The starting design is a 66-residue minibinder that lays two helices against a helical face of its target, a hemerythrin-like domain-containing protein from a Chitinophagaceae bacterium.

Target sequence: MVQVDISQLSGECSVWRETLRQHREELTNDETKLREIAGKSLSKEQLQDVEHLHNQFHIQLINIHDLKQAIKVHDRKINFEKVAFNGHANEDSYARHESLHEEYQNMLQTLEDLRSEFKEFIKST

Starting design: SSSAPDARDLEYAREALEDALEFFLRNGLLTREKVEELARAAKEEFPGYPLDPLIDEYRRKAEAAA

The predicted pose of the binder on its target:
Amino acid sequence: MVQVDISQLSGECSVWRETLRQHREELTNDETKLREIAGKSLSKEQLQDVEHLHNQFHIQLINIHDLKQAIKVHDRKINFEKVAFNGHANEDSYARHESLHEEYQNMLQTLEDLRSEFKEFIKST
Amino acid sequence: SSSAPDARDLEYAREALEDALEFFLRNGLLTREKVEELARAAKEEFPGYPLDPLIDEYRRKAEAAA
Repeated sequence: MVQVDISQLSGECSVWRETLRQHREELTNDETKLREIAGKSLSKEQLQDVEHLHNQFHIQLINIHDLKQAIKVHDRKINFEKVAFNGHANEDSYARHESLHEEYQNMLQTLEDLRSEFKEFIKST
Repeated sequence: SSSAPDARDLEYAREALEDALEFFLRNGLLTREKVEELARAAKEEFPGYPLDPLIDEYRRKAEAAA
């Protein structure tokens, strides 16, 4: 039987939150670049792309914040449970950890796709 | 955010503590000492959360189960 150490799970939460922080910084920089480009003489089609990307940056910055908070609260909960249950987490907390891992992986894919779309837009301008 | 807890964070803190307290209560293991131990741990992990009403509720339940 292999028991997952809460310290290992907490370490994963720390890595996930740091990676999301880095992506938030990248998106914020990209948003600034988008704003600079939007101040130029753009075609009607390019202005529609700017509006789309701006909306997506806004949505994803909110989603990053929400996921970081969910991971933070989960991490606090499993550390409390470590004390309460002599080094173990509640069964629901292990399941929650796997669910957050999946949500994190999905978020990373979404952010990579958005950044690729932004880079394509930049090439077209 | 690193600011004060929001409603969602408060709900998770309450649930974590209540689940632990209920576990010991249902198994006949909830003593005054256990309530205080769990309260201290919860306050360490969830600083600034208003957990005292929940703790007081289980102090009374621990006395009733004695």

From the binder's first helix, Tyr12 rests on the target's Val73, Ala16 on Lys77 and Phe80, Leu17 and Ala20 on Phe80, and Phe23 on Phe85. From the second, Leu38 meets Ala84, Ala41 meets Phe80 and Val83, Ala42 meets Phe80, and Glu45 meets Asn79 and Phe80. In the binder's loops, Asp9 touches Val73, and Phe46 lies against Arg76, Lys77 and Phe80.

All structures and binding effects here are model predictions, not experimental findings. Each trial changes the binder and is compared with the reference, the best design so far, which is initially the starting design.

## Trial 1: Glu45 and Tyr49

Does the variant with E45D and Y49R gain or lose affinity for the target? It is predicted to lose a great deal, and no reliable bound structure emerges. Aspartate shortens the side chain that reaches the target's Asn79 and Phe80, while arginine puts a positive charge in a loop that grazes the target's Arg76. Lost reach or charge repulsion could be responsible, but the two changes cannot be separated.

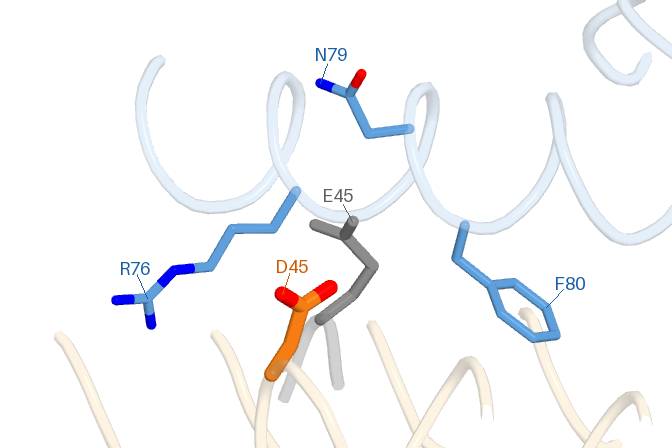
E45D laid onto the reference pose near the target's Arg76, Asn79 and Phe80, with the old side chain gray, the new one orange and target residues blue. Dashes in these pictures mark polar contacts in a single prediction; a bond that most other predictions lack is treated as absent in the text.

## Trial 2: Arg8

Is the interaction likely to be reinforced by R8P? No, it is predicted to stay much as it is. Neither arginine nor proline holds a steady target contact from this loop position, which may explain the tolerance. The binder's Phe24 picks up a contact with the target's Ala84, to no clear benefit, and the change is not kept.

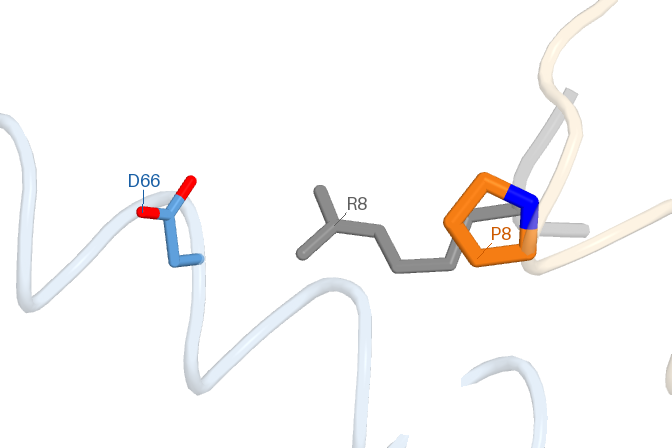
R8P with the target's Asp66.

## Trial 3: Phe23

What is the expected binding outcome of F23L? Probably much diminished binding, with no dependable placement on the target. In the reference, this first-helix ring lies against the target's Phe85. Leucine is also hydrophobic, but it is smaller and lacks the flat aromatic face that seems to suit this partner.

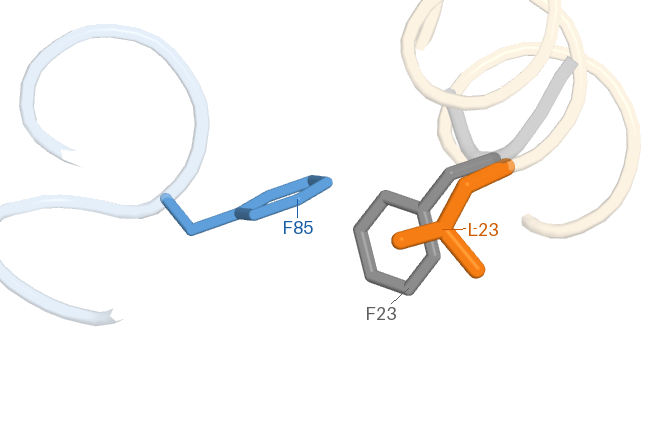
F23L with the target's Phe85.

## Trial 4: Glu45

Is there any binding penalty from E45I? None is predicted, and no bonus either. At the end of the second helix, isoleucine keeps the contact with the target's Phe80 and trades Asn79 for Arg76. The negative charge therefore appears dispensable, but the reference keeps its glutamate.

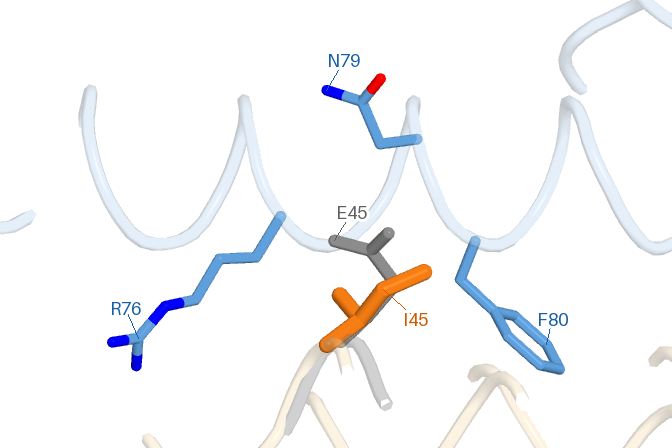
E45I with the target's Arg76, Asn79 and Phe80.

## Trial 5: Ala20

Does the A20R variant gain or lose affinity? It loses heavily in the prediction, and its position on the target becomes uncertain. The methyl group of Ala20 sits directly against the target's Phe80. A long, charged arginine probably cannot fit there without pushing the first helix away.

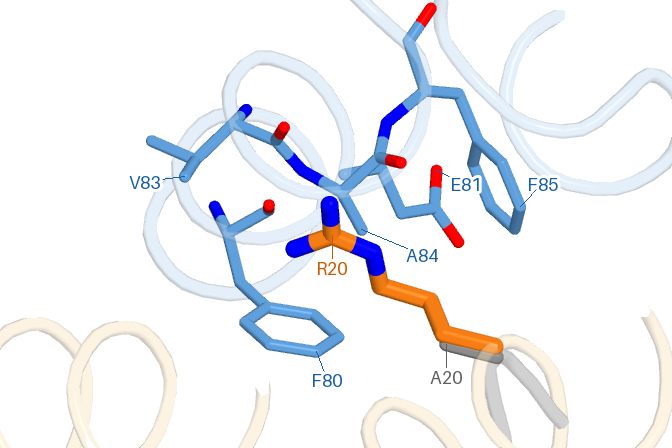
A20R laid onto the reference pose near the target's Phe80, Glu81, Val83, Ala84 and Phe85.

## Trial 6: Phe46

Is the interaction likely to be reinforced by F46L? No, the model suggests it is undermined. Leucine still meets the target's Arg76 and Phe80 but no longer Lys77, and elsewhere the binder's Asp9 loses Val73. A broad ring plausibly covers the long stems of arginine and lysine better than leucine can.

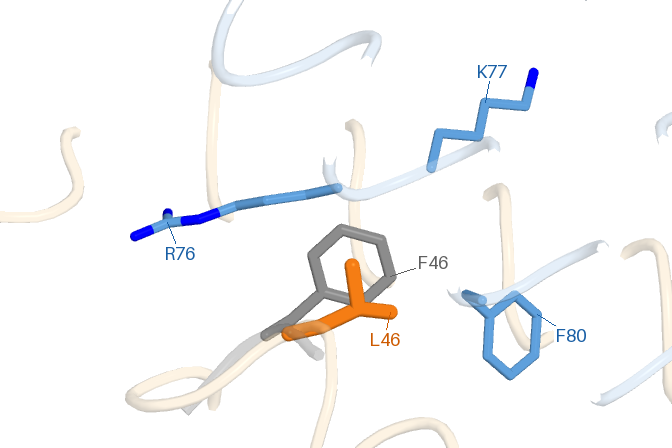
F46L with the target's Arg76, Lys77 and Phe80.

## Trial 7: Arg8 and Phe23

What is the expected binding outcome of R8K with F23I? Probably diminished binding. Lysine, like arginine, has no lasting target contact, while isoleucine still touches the target's Phe85. Since position 8 tolerates proline and position 23 suffers with leucine, losing the ring is the likelier cause, though this pair does not isolate it.

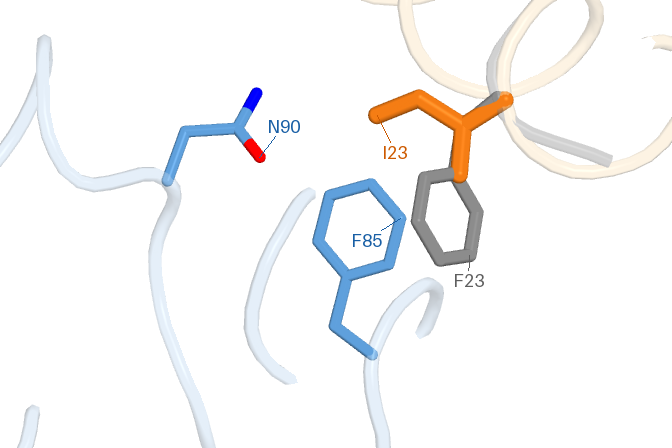
F23I with the target's Phe85 and Asn90.

## Trial 8: Leu17

Is there any binding penalty from L17W? Yes, a large predicted one, and the model cannot settle on a bound arrangement. Leu17 is among the first-helix residues that enclose the target's Phe80. Tryptophan offers more hydrophobic surface, but its rigid double ring is probably too bulky for the space.

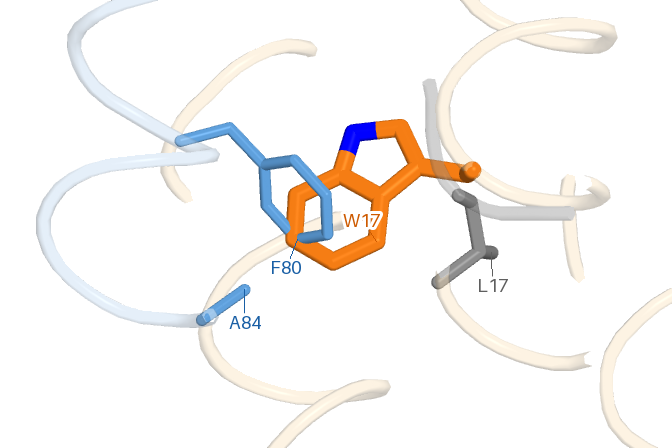
L17W laid onto the reference pose near the target's Phe80 and Ala84.

## Trial 9: Glu45

Does the E45R variant gain or lose affinity? It is predicted to lose affinity. The glutamate lies against the target's Asn79 and Phe80, whereas the arginine variant has no trustworthy pose from which to read contacts. Repulsion from the target's nearby Arg76 is a reasonable guess.

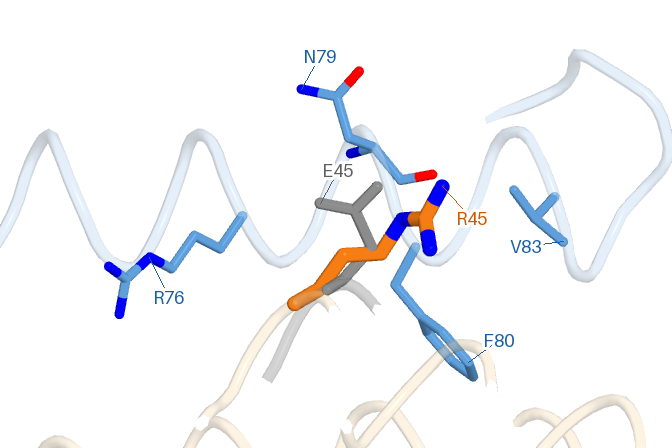
E45R with the target's Arg76, Asn79, Phe80 and Val83.

## Trial 10: Asp9

Is the interaction likely to be reinforced by D9Y? Yes, it is predicted to be reinforced. From this loop, aspartate touches only the target's Val73. Tyrosine keeps that contact, extends to Gln69 and forms a hydrogen bond with the backbone of Ala70. A ring with a polar tip seems well matched to a patch offering both nonpolar surface and accessible backbone. D9Y joins the reference.

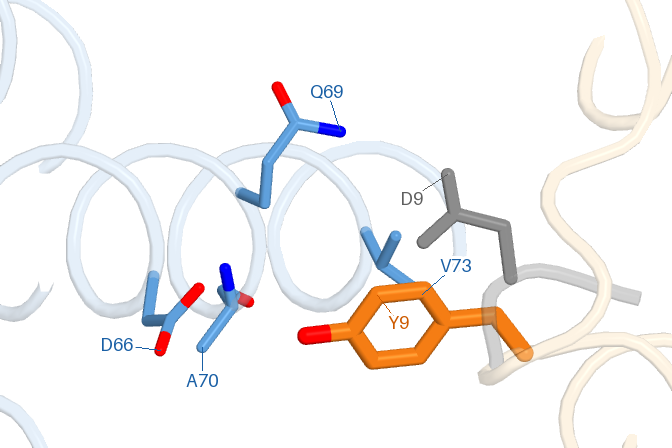
D9Y with the target's Asp66, Gln69, Ala70 and Val73.

## Trial 11: Leu17 and Glu45

What is the expected binding outcome of L17M with E45R? Probably far weaker binding, with no convincing complex. Both original residues touch the target's Phe80. E45R is already unfavorable alone on the earlier reference, and trading branched leucine for flexible methionine may add to the damage, but methionine's share is unknown.

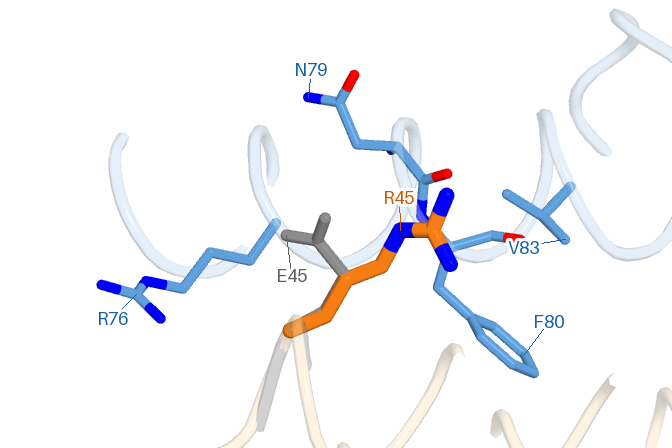
E45R laid onto the reference pose near the target's Arg76, Asn79, Phe80 and Val83.

## Trial 12: Leu17

Is there any binding penalty from L17R? Yes, the predicted penalty is severe, and the docking is again unreliable. Arginine brings a charge to leucine's hydrophobic contact with the target's Phe80, and it also comes near the target's Lys77. Together with the tryptophan result, this suggests that the position needs both a nonpolar side chain and a close fit.

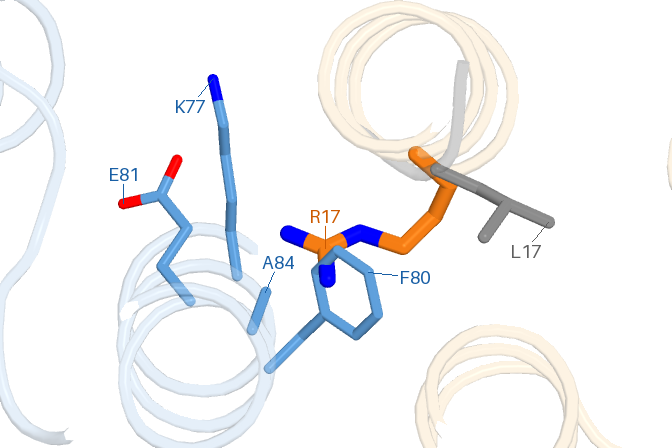
L17R laid onto the reference pose near the target's Lys77, Phe80, Glu81 and Ala84.

## Trial 13: Glu45

Does the E45Q variant gain or lose affinity? It is predicted to gain. Glutamine retains the target's Asn79 and Phe80 and adds Arg76, although the binder's Phe46 gives up its contact with Phe80. Charge removal alone is an unlikely explanation, since isoleucine brings no gain. A neutral amide with glutamate's length may simply fit this partly polar spot better. E45Q joins D9Y in the reference.

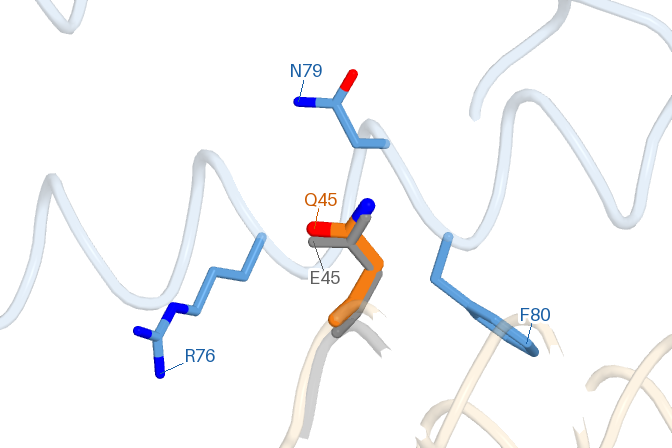
E45Q with the target's Arg76, Asn79 and Phe80.

## Trial 14: Gln45 and Phe46

Is the interaction likely to be reinforced by Q45I with F46N? No, it is predicted to be badly undermined. Isoleucine touches the same target residues as glutamine, but asparagine only brushes Arg76, where phenylalanine covers Arg76 and Lys77. The binder shifts, and its Tyr12 also loses Lys77. The missing ring is the main suspect, in line with F46L, though giving up glutamine may contribute.

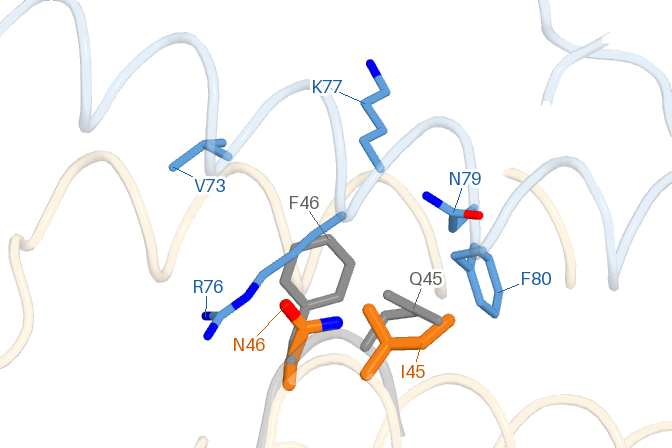
Q45I and F46N with the target's Val73, Arg76, Lys77, Asn79 and Phe80.

## Trial 15: Phe24 and Gln45

What is the expected binding outcome of F24M with Q45M? Probably greatly diminished binding. On the first helix, Phe24 lightly touches the target's Ala84 and Phe85, and methionine keeps only the faint Ala84 contact. At position 45, methionine holds Asn79 and Phe80 but loses Arg76. These modest losses do not readily explain so large a drop, and neither change is tested alone.

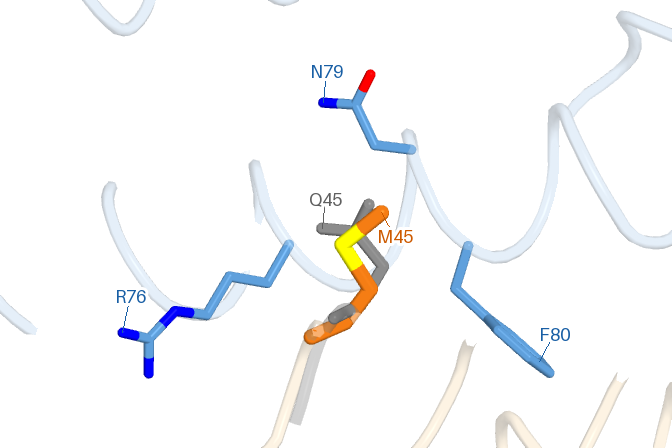
Q45M with the target's Arg76, Asn79 and Phe80.

## Trial 16: Tyr9

Is there any binding penalty from Y9N? Yes, a penalty is predicted. In the current reference, tyrosine spans the target's Gln69, Ala70 and Val73, while asparagine reaches only Val73, as the original aspartate does. This suggests that tyrosine's advantage comes from its size and reach more than from removing a charge.

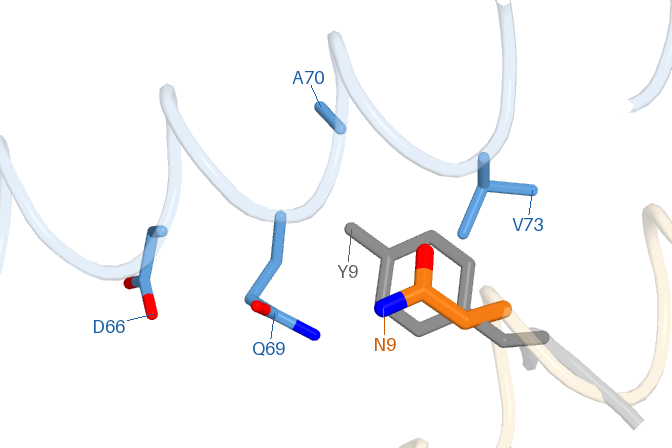
Y9N with the target's Asp66, Gln69, Ala70 and Val73.

## Trial 17: Leu10 and Leu21

Does the variant with L10I and L21F gain or lose affinity? It gains predicted affinity. Neither first-helix position makes a steady target contact before or after, so the contacts do not explain the result. Better packing within the binder is possible, but neither change can be credited individually. Both enter the reference.

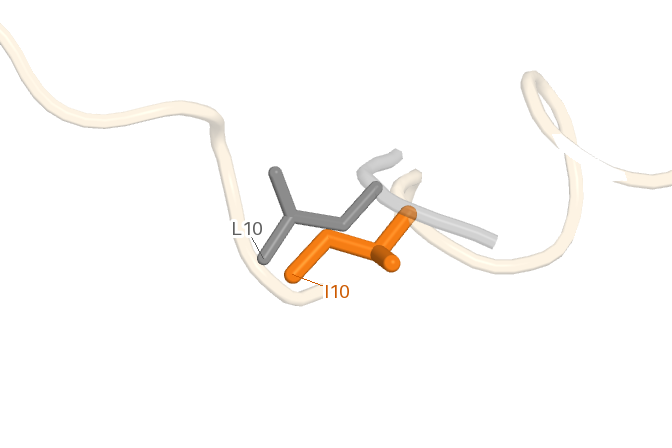
L10I, with no target residue close enough to be drawn.

## What the target wants

The best design overall carries D9Y, L10I, L21F and E45Q. It is predicted to bind far better than the starting design, with a confidently modelled interface.

Final design: SSSAPDARYIEYAREALEDAFEFFLRNGLLTREKVEELARAAKEQFPGYPLDPLIDEYRRKAEAAA

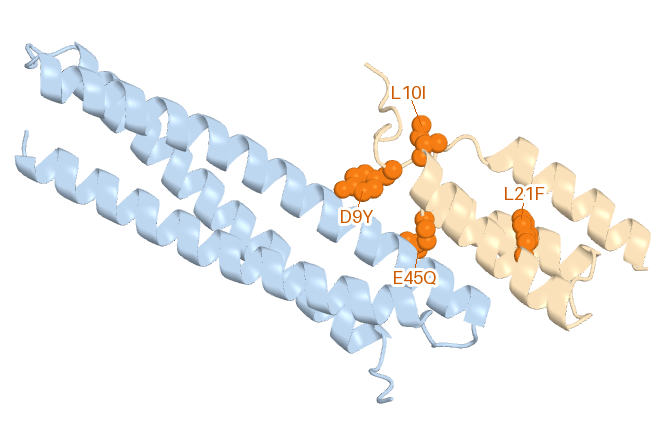
The whole final complex, with the target pale blue, the binder pale orange and the side chains that differ from the start as orange spheres.

The predictions favor a snug, mostly nonpolar cradle for the target's Phe80, built from the binder's Ala16, Leu17, Ala20, Ala41 and Ala42, with Leu38 on the neighboring Ala84. Of these, only positions 17 and 20 are tested, and the results argue for keeping leucine and alanine there.

Around that center, the predictions favor aromatic rings: Phe23 against the target's Phe85, Phe46 across Arg76 and Lys77, and Tyr9 over Ala70 and Val73. The binder's Tyr12 also covers Val73 and Lys77. At position 45, neutral, polar glutamine fares best, touching the target's Arg76, Asn79 and Phe80. The binder's Arg8 forms a salt bridge with the target's Asp66 in the final model, though its earlier replacement makes little difference. Away from the interface, Ile10 and Phe21 are favored as a pair.

The predictions argue against crowding the target's Phe80 with bulky or charged side chains at binder positions 17 and 20, placing arginine at 45, or replacing the rings at 9, 23 and 46 with smaller side chains.